Side-chain swaps in a nanobody against a DUF2171 protein

The target is a bacterial DUF2171 domain-containing protein.

Target sequence: MSDVSKVREHMDVISSDHKSVGKVDHLDGAKIKLTRQSSPDGEHHHFIPTTWIGRVDQHVHLNRTGADVTAHWEHEARSAVQSR

Starting nanobody, numbered sequentially along the chain: QVQLVESGGGSVQAGGSLRLSCAASGSFSSLKLFGWFRQAPGKEREGVAALRSRSGFTYYADSVKGRFTVSLDNAKNTVYLQMNSLKPEDTALYYCAAIKTAGLVGIDPEDYDYWGQGTQVTVSA

Predicted starting complex, target first:
């Protein structure tokens, strides 16, 4: 049973196939916000749902592969949202 | 074609430090992920640290976290592994590796295409 309450800032987030998805910035409701540096371009946050958590120890372990994560994770970068 | 050449290995007492270098020749700018790996005699090759060149994002094996630092100098086309607080169990042949495909950072040897020849690190008690 995953334990979202154990998720802490700076923890590594690891896919089921052992790729680093990034580091936790903070929890944002039912989502984990990842640090900007975690993104491929280093400039944007990504969000992943807490339902992808498989287990939490020193790291946040996901029940999704790296490929699944990058295909489906939410991207912050709609500057139009900020400019409205 | 890309060639990777490691240097900086040697012998050191436990608690000491070494800095490994990995000089890349050829199309350095095409390399998107860099990794450091190691293999002790009779053991499987294991991932130590990795770095995404564009963002500078780093990831470390738990056994070295807090002691080792991977970094990149784009001007010199060189990746470094700073190894502090060395232990006898860090004794191994250390390899630099890279791939051209951008993606999530990982330390699984099977994901890396280009490999150096290795540099020996020996840590005595």
């Amino acid at each position: 049973m995953s334990d979202v309450s154990k998720v802490r800032e700076h923890m590594d987030v690891i896919s089921s196939d052992h790729k680093s998805v990034g580091k936790v910035d903070h929890l944002d409701g039912a989502k984990i916000k990842l640090t900007r540096q975690s993104s491929p371009d280093g400039e944007h946050h990504h969000f992943i749902p807490t339902t992808w958590i498989g287990r939490v120890d020193q790291h946040v372990h996901l029940n999704r592969t790296g490929a699944d994560v990058t295909a489906h994770w939410e991207h912050e970068a709609r500057s139009a949202v900020q400019s409205r | 074609q890309v060639q990777l050449v490691e240097s900086g290995g040697g012998s050191v007492q436990a608690g000491g430090s070494l800095r490994l270098s990995c000089a890349a020749s050829g199309s350095f700018s095409s390399l998107k992920l860099f990794g450091w790996f190691r293999q002790a005699p009779g053991k499987e090759r294991e991932g130590v640290a990795a770095l995404r060149s564009r963002s500078g994002f780093t990831y470390y094996a738990d056994s070295v976290k807090g002691r080792f630092t991977v970094s990149l100098d784009n001007a010199k086309n060189t990746v470094y592994l700073q190894m502090n607080s060395l232990k006898p169990e860090d004794t191994a042949l250390y390899y630099c590796a890279a791939i051209k495909t951008a993606g999530l950072v990982g330390i699984d040897p099977e994901d890396y295409d280009y490999w150096g020849q290795g540099t020996q690190v020996t840590v005595s008690a």

All structures and binding outcomes here are computer predictions, not measurements.

1. What does Val105→Ile, in the binder's CDR3 loop, do to the starting design? Result: the variant comes out behind in the prediction. Valine and isoleucine make the same backbone-to-backbone hydrogen bond with Ser20, on a strand of the target, so the extra carbon adds no evident contact. The binder's Phe57 stops resting against that serine, though this may not be the cause. The starting design remains the running best.

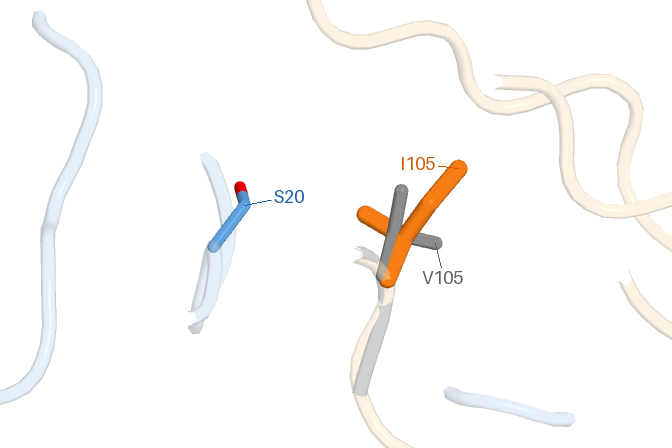
Val105→Ile beside target Ser20, with the old side chain in gray, the new one in orange and the target in blue. Throughout, dashed lines are the polar contacts of just the one model drawn; the discussion ignores those that don't recur across predictions.

2. How does Tyr59→Phe/Gly106→Ser fare, with one swap in CDR2 and one in CDR3? Result: it comes out ahead, and both swaps enter the running best. Without the hydroxyl, the ring at 59 still lies against target Asp12, Ile14 and Ser20, while serine at 106, like glycine, only grazes target Lys19. The binder's Leu104 gains contact with target Trp73, and its Phe57 parts from Ser20. The added nonpolar contact may help, but neither swap can be credited alone.

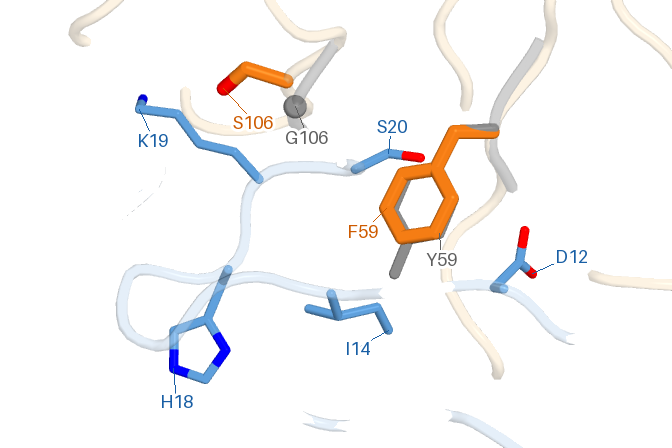
Tyr59→Phe/Gly106→Ser with target Asp12, Ile14, His18, Lys19 and Ser20.

3. What follows from Phe57→Thr in CDR2? Result: the prediction puts it far behind the running best. Phenylalanine spans Gly22 and Lys23 on a target strand and Gln37 and Ser38 in a target helix. With threonine, the nanobody has no reliable placement on the target. A small polar side chain probably cannot cover the surface that the flat ring does.

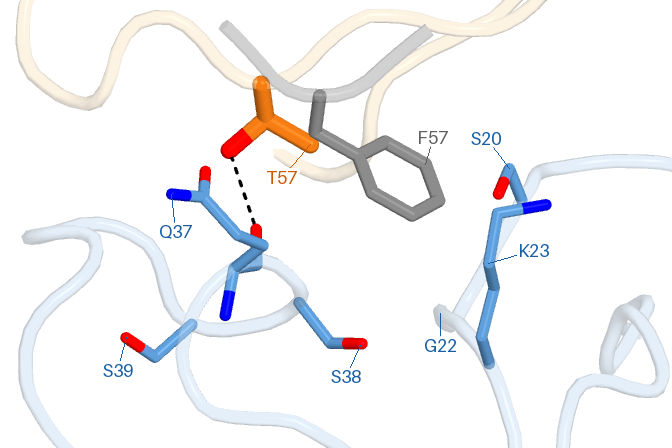
Phe57→Thr among target Gly22, Lys23, Gln37, Ser38 and their neighbors.

4. What if two CDR3 side chains each grow by a carbon, in Val105→Ile/Asp111→Glu? Result: this variant comes out behind. Isoleucine keeps the backbone hydrogen bond to target Ser20 and now also presses against that residue, while glutamate preserves aspartate's salt bridge with target Lys19. These contacts do not explain the setback, although it agrees with the earlier result for Val105→Ile alone.

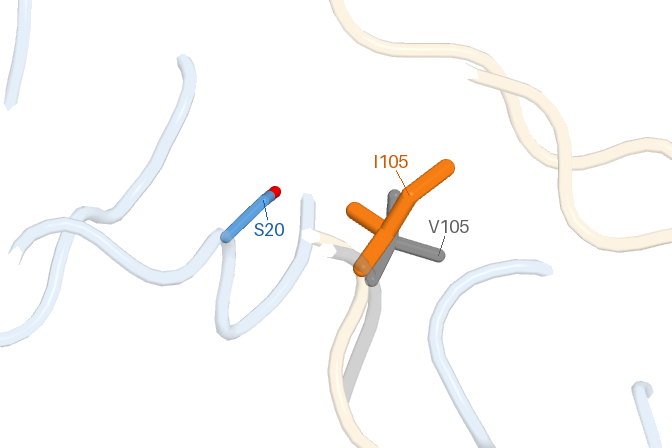
Val105→Ile next to target Ser20.

5. Where does Phe57→Tyr/Leu104→Phe, in CDR2 and CDR3, leave the design? Result: far behind in the prediction. Tyrosine keeps the old ring's contacts and adds a hydrogen bond to target Ser20. Phenylalanine at 104 still meets target Lys19, Gly66 and Thr70, but trades Val21 and Trp73 for Ala67, and the binder's Arg52 loses its hydrogen bond to the backbone of target Ser39. A rigid ring may fit the nonpolar patch less well than leucine, though the swaps are not tested separately.

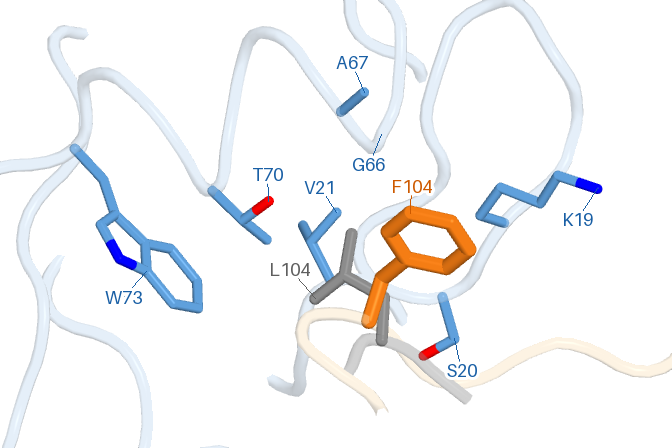
Leu104→Phe with target Lys19, Val21, Gly66, Ala67, Thr70 and Trp73.

6. What is the effect of Arg52→Met/Phe59→Tyr, both in CDR2? Result: the pair comes out far behind. In the running best, Arg52 hydrogen-bonds to the backbone of target Gln37, Ser38 and Ser39 and leans on Pro40, while Phe59 covers target Asp12, Ile14 and Ser20. The variant yields no trustworthy complex. Methionine cannot donate arginine's hydrogen bonds, a plausible cause, but the return to tyrosine may also contribute.

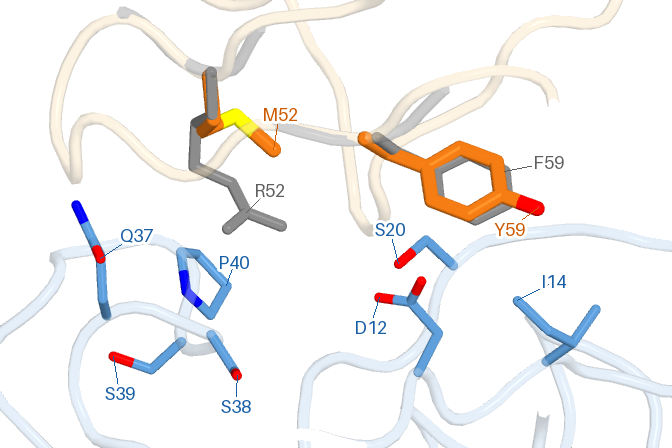
Arg52→Met/Phe59→Tyr with target Asp12, Ile14, Ser20 and Gln37 through Pro40.

7. How does another CDR2 pair, Gly56→Gln/Phe59→Ser, compare? Result: it falls far behind the running best. Glycine's backbone hydrogen bond to target Gln37 disappears, and glutamine finds no lasting contact. Serine merely brushes target Ser20, giving up the ring's contacts with Asp12 and Ile14, and the binder's Leu104 leaves target Trp73. Both swapped positions lose interactions, so either could account for the drop.

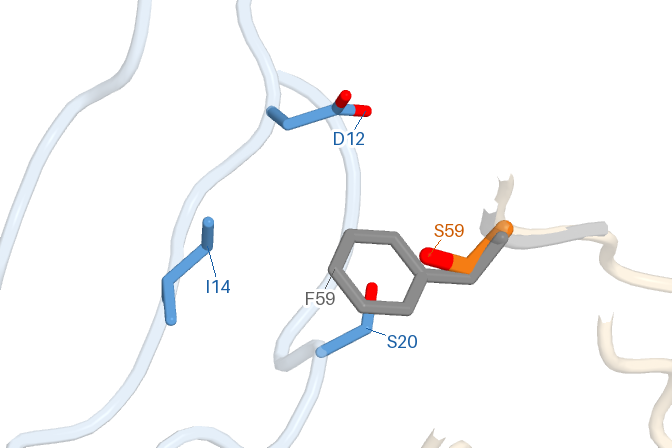
Phe59→Ser facing target Asp12, Ile14 and Ser20.

8. What happens when Arg52→Lys exchanges one positive CDR2 residue for another? Result: lysine comes out behind in the prediction. It only skims target Ser38, Ser39 and Pro40, without arginine's hydrogen bonds. The binder's Thr58 gains a backbone hydrogen bond to target Lys23, but its Ser55 and Leu104 lose their packing against target Gln37 and Trp73, respectively. Charge alone seems insufficient: arginine's broad guanidinium group can reach several backbone oxygens in a way that lysine's amine may not.

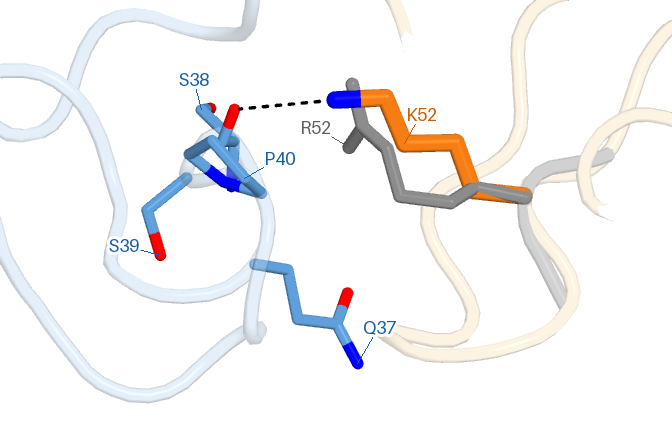
Arg52→Lys alongside target Gln37, Ser38, Ser39 and Pro40.

9. What does Leu104→Gly do in CDR3? Result: the variant lands far behind. Leucine nestles among target Lys19, Val21, Gly66, Thr70 and Trp73, and without its side chain no dependable binding arrangement is predicted. Since this is the only swap, nonpolar bulk between the target's strand and helix appears important, although glycine may also loosen the loop.

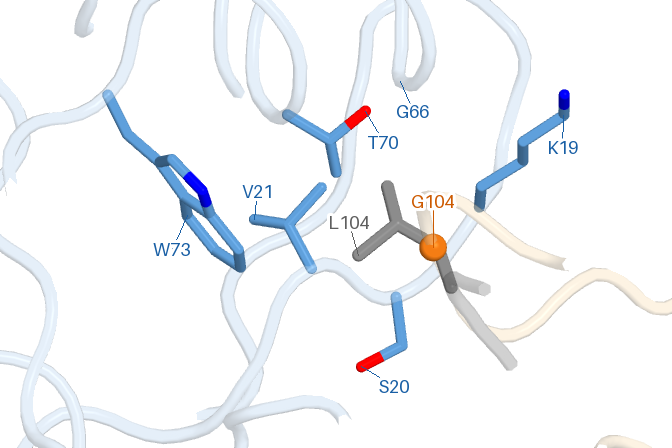
Leu104→Gly amid target Lys19, Ser20, Val21, Gly66, Thr70 and Trp73.

10. How does CDR2 respond to Arg52→Gln/Gly56→Ala? Result: the prediction places this variant far behind. Glutamine still touches target Pro40 but makes none of arginine's hydrogen bonds. Alanine retains the backbone bond to target Gln37, yet the neighboring binder Ser55 loses its packing there and its bond to the Gln37 backbone. The binder's Leu104 also slips off target Trp73. Glutamine may be too short for arginine's role, with alanine's share uncertain.

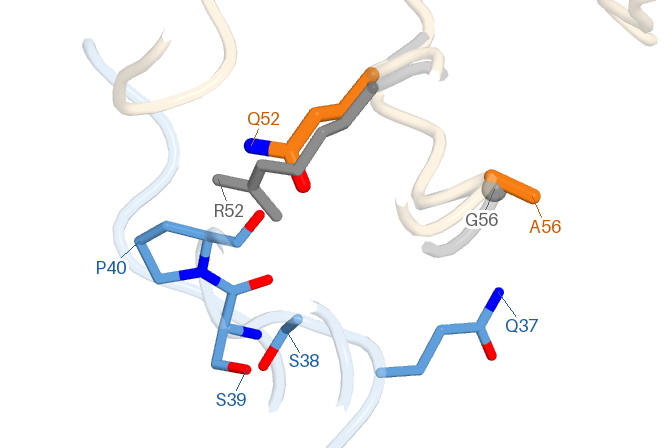
Arg52→Gln/Gly56→Ala near target Gln37 through Pro40.

11. What comes of Phe57→Val/Asp111→Lys, in CDR2 and CDR3? Result: it comes out far behind the running best. No convincing complex emerges, so only the old contacts offer clues. Valine probably cannot stretch from target Gly22 and Lys23 to Gln37 and Ser38 as the ring does, and lysine puts a positive charge where aspartate pairs with target Lys19. Either change could be costly.

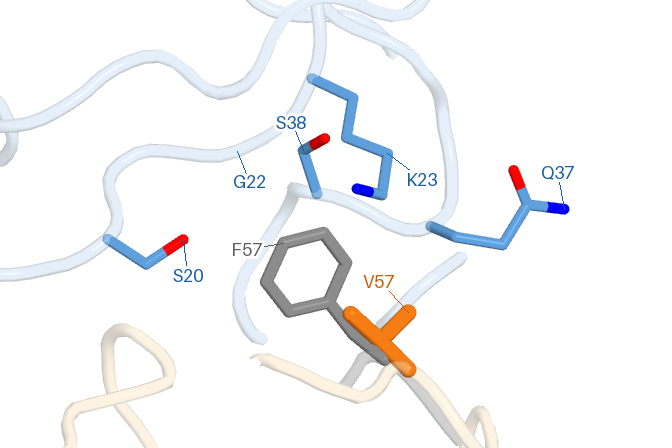
Phe57→Val with target Ser20, Gly22, Lys23, Gln37 and Ser38.

12. Where does Gly103→Leu, in CDR3, leave the design? Result: ahead in the prediction, and Leu103 joins Phe59 and Ser106 in the running best. Glycine has no consistent contact, whereas leucine reaches Thr70 on a target helix. The binder's Val105 also settles against target Ser20, while its Arg52 gives up the hydrogen bond to target Ser39. The added packing apparently outweighs that loss.

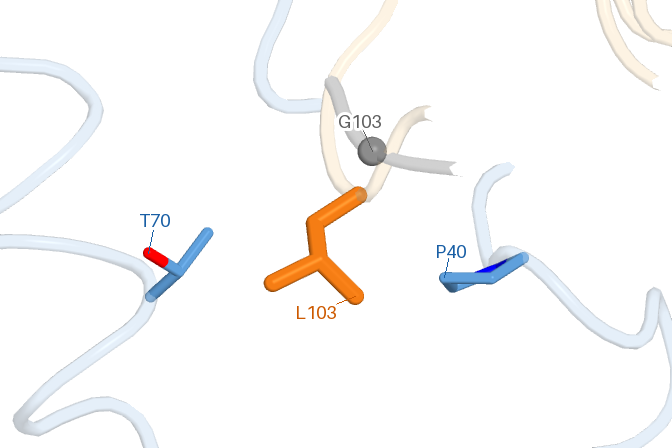
Gly103→Leu near target Pro40 and Thr70.

13. What if CDR3 takes on two aromatic residues, through Leu103→Phe/Asp111→Trp? Result: the variant comes out far behind. Phenylalanine keeps target Thr70 and adds Pro40, and the binder's Ser106 closes up against target Lys19. Tryptophan also lies against Lys19 but cannot form aspartate's salt bridge, and the binder's Leu104 loses target Val21 and Trp73. The new contacts seem not to repay these losses, though the blame cannot be divided between the swaps.

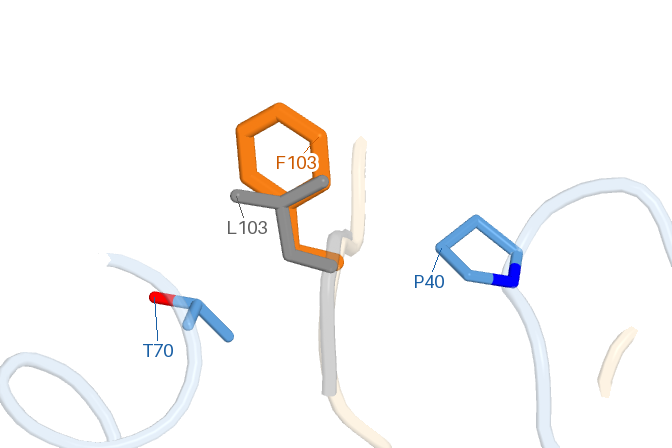
Leu103→Phe with target Pro40 and Thr70.

14. How does Ser55→Asn/Val105→Glu, in CDR2 and CDR3, turn out? Result: it trails far behind the running best. Serine hydrogen-bonds and fits closely with target Gln37, and valine sits against target Ser20, backbone bonded to backbone. The variant cannot be placed on the target with confidence. A larger side chain at 55 or a partly buried charge at 105 might disturb these close approaches.

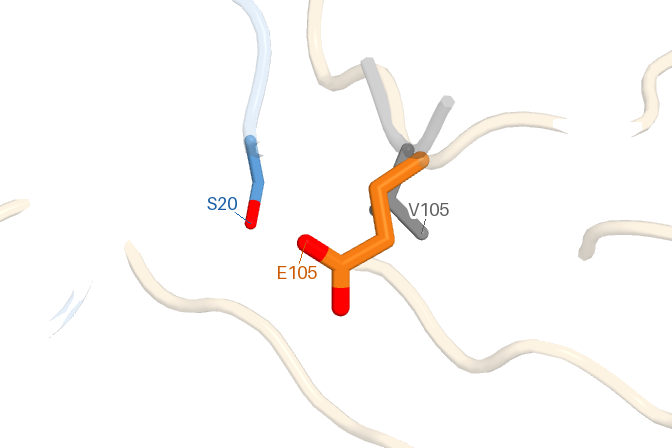
Val105→Glu beside target Ser20, with the variant laid onto the earlier design's pose.

15. What is the effect of Leu104→Ile/Ser106→Tyr in CDR3? Result: the pair comes out ahead in the prediction, and both swaps are carried forward. Isoleucine keeps target Lys19, Val21, Gly66 and Thr70, exchanging Trp73 for Ser20. Tyrosine lies against target Lys19, which serine hardly reaches, and a ring suits lysine's long carbon chain. The binder's Ile107 now meets target His18 and Lys19, and its Asp108 hydrogen-bonds to His18, although its Phe59 loses target Ile14. The wider CDR3 footprint is a likely reason for the gain, which belongs to the swaps jointly.

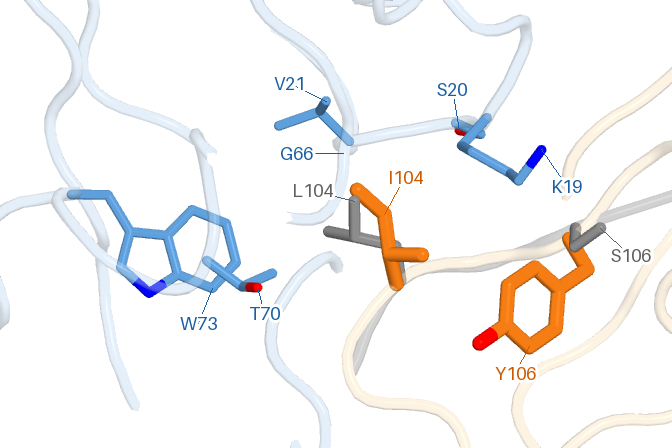
Leu104→Ile/Ser106→Tyr with target Lys19, Ser20, Val21, Gly66, Thr70 and Trp73.

16. What follows from the adjacent CDR3 swaps Ile104→Asp/Val105→Thr? Result: this variant ends up far behind. Isoleucine occupies the patch around target Val21, Gly66 and Thr70, and valine rests on target Ser20, but their replacements give no credible complex. Burying aspartate's charge is probably unfavorable, consistent with the need for nonpolar bulk that Leu104→Gly suggests. Threonine's own effect is unknown.

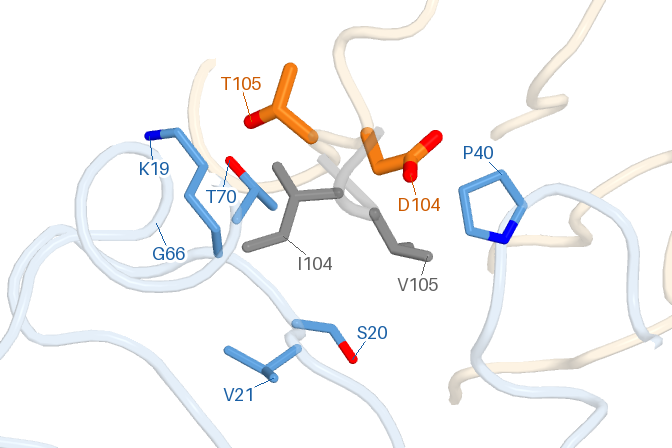
Ile104→Asp/Val105→Thr laid onto the earlier design's pose, with target Lys19, Ser20, Val21, Pro40, Gly66 and Thr70.

17. How does Val105→Leu fare in CDR3? Result: it comes out behind, leaving the running best unchanged. Leucine keeps valine's backbone hydrogen bond and packing with target Ser20. The binder's Arg52 trades packing for a hydrogen bond at target Ser39, its Gly56 bonds to target Gln37, and its Phe59 regains target Ile14. The contacts do not account for the outcome, a reminder that added contacts need not improve predicted binding.

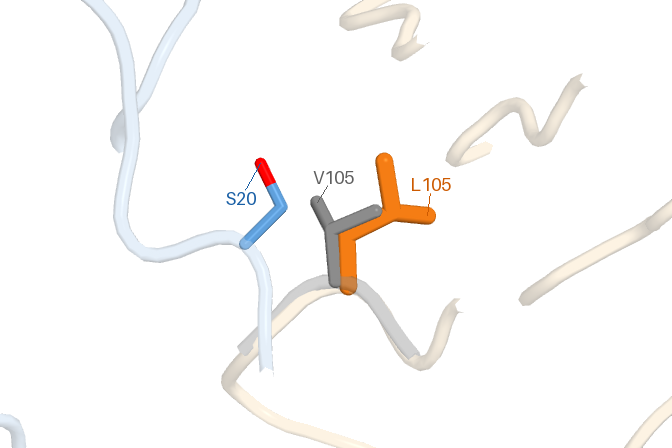
Val105→Leu next to target Ser20.

The best design overall carries Tyr59→Phe/Gly103→Leu/Leu104→Ile/Gly106→Tyr. It comes out far ahead of the starting nanobody in the prediction, and its interface is modelled with confidence.

Final sequence: QVQLVESGGGSVQAGGSLRLSCAASGSFSSLKLFGWFRQAPGKEREGVAALRSRSGFTFYADSVKGRFTVSLDNAKNTVYLQMNSLKPEDTALYYCAAIKTALIVYIDPEDYDYWGQGTQVTVSA

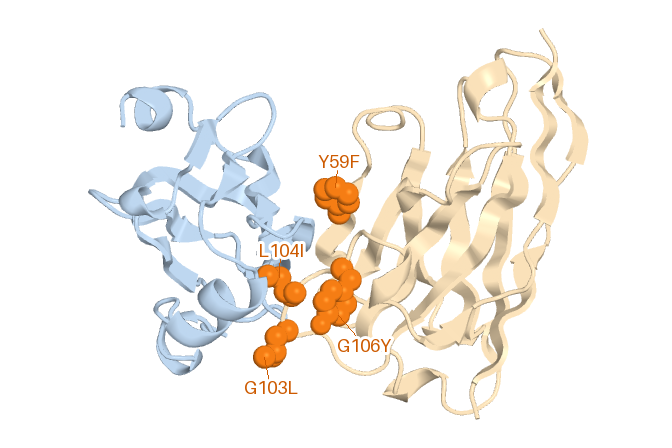
The whole final complex, with the target in pale blue, the binder in pale orange and the side chains that differ from the start as orange spheres.

In CDR2, the predictions favor arginine at 52, bonding to the target backbone around Ser38, and phenylalanine at 57, bridging target Gly22 and Lys23 to Gln37 and Ser38. Single swaps support both. Small residues at 55 and 56 and phenylalanine at 59 are supported only by paired swaps. The framework's Asp62 and Lys65 pair with target His59 and Asp12, respectively, but are never varied.

In CDR3, the predictions favor leucine at 103 against target Thr70, leucine or isoleucine at 104 on the patch around target Val21, and valine at 105, whose backbone pairs with target Ser20. Paired swaps also point to tyrosine at 106 and aspartate at 111, which offer target Lys19 a ring and an opposite charge.

The predictions argue against replacing the binder's Arg52, even with lysine, shrinking the ring at 57, removing the side chain at 104 or enlarging Val105. With less certainty, they also argue against putting a negative charge at 104 or 105 and against giving up the salt bridge at 111.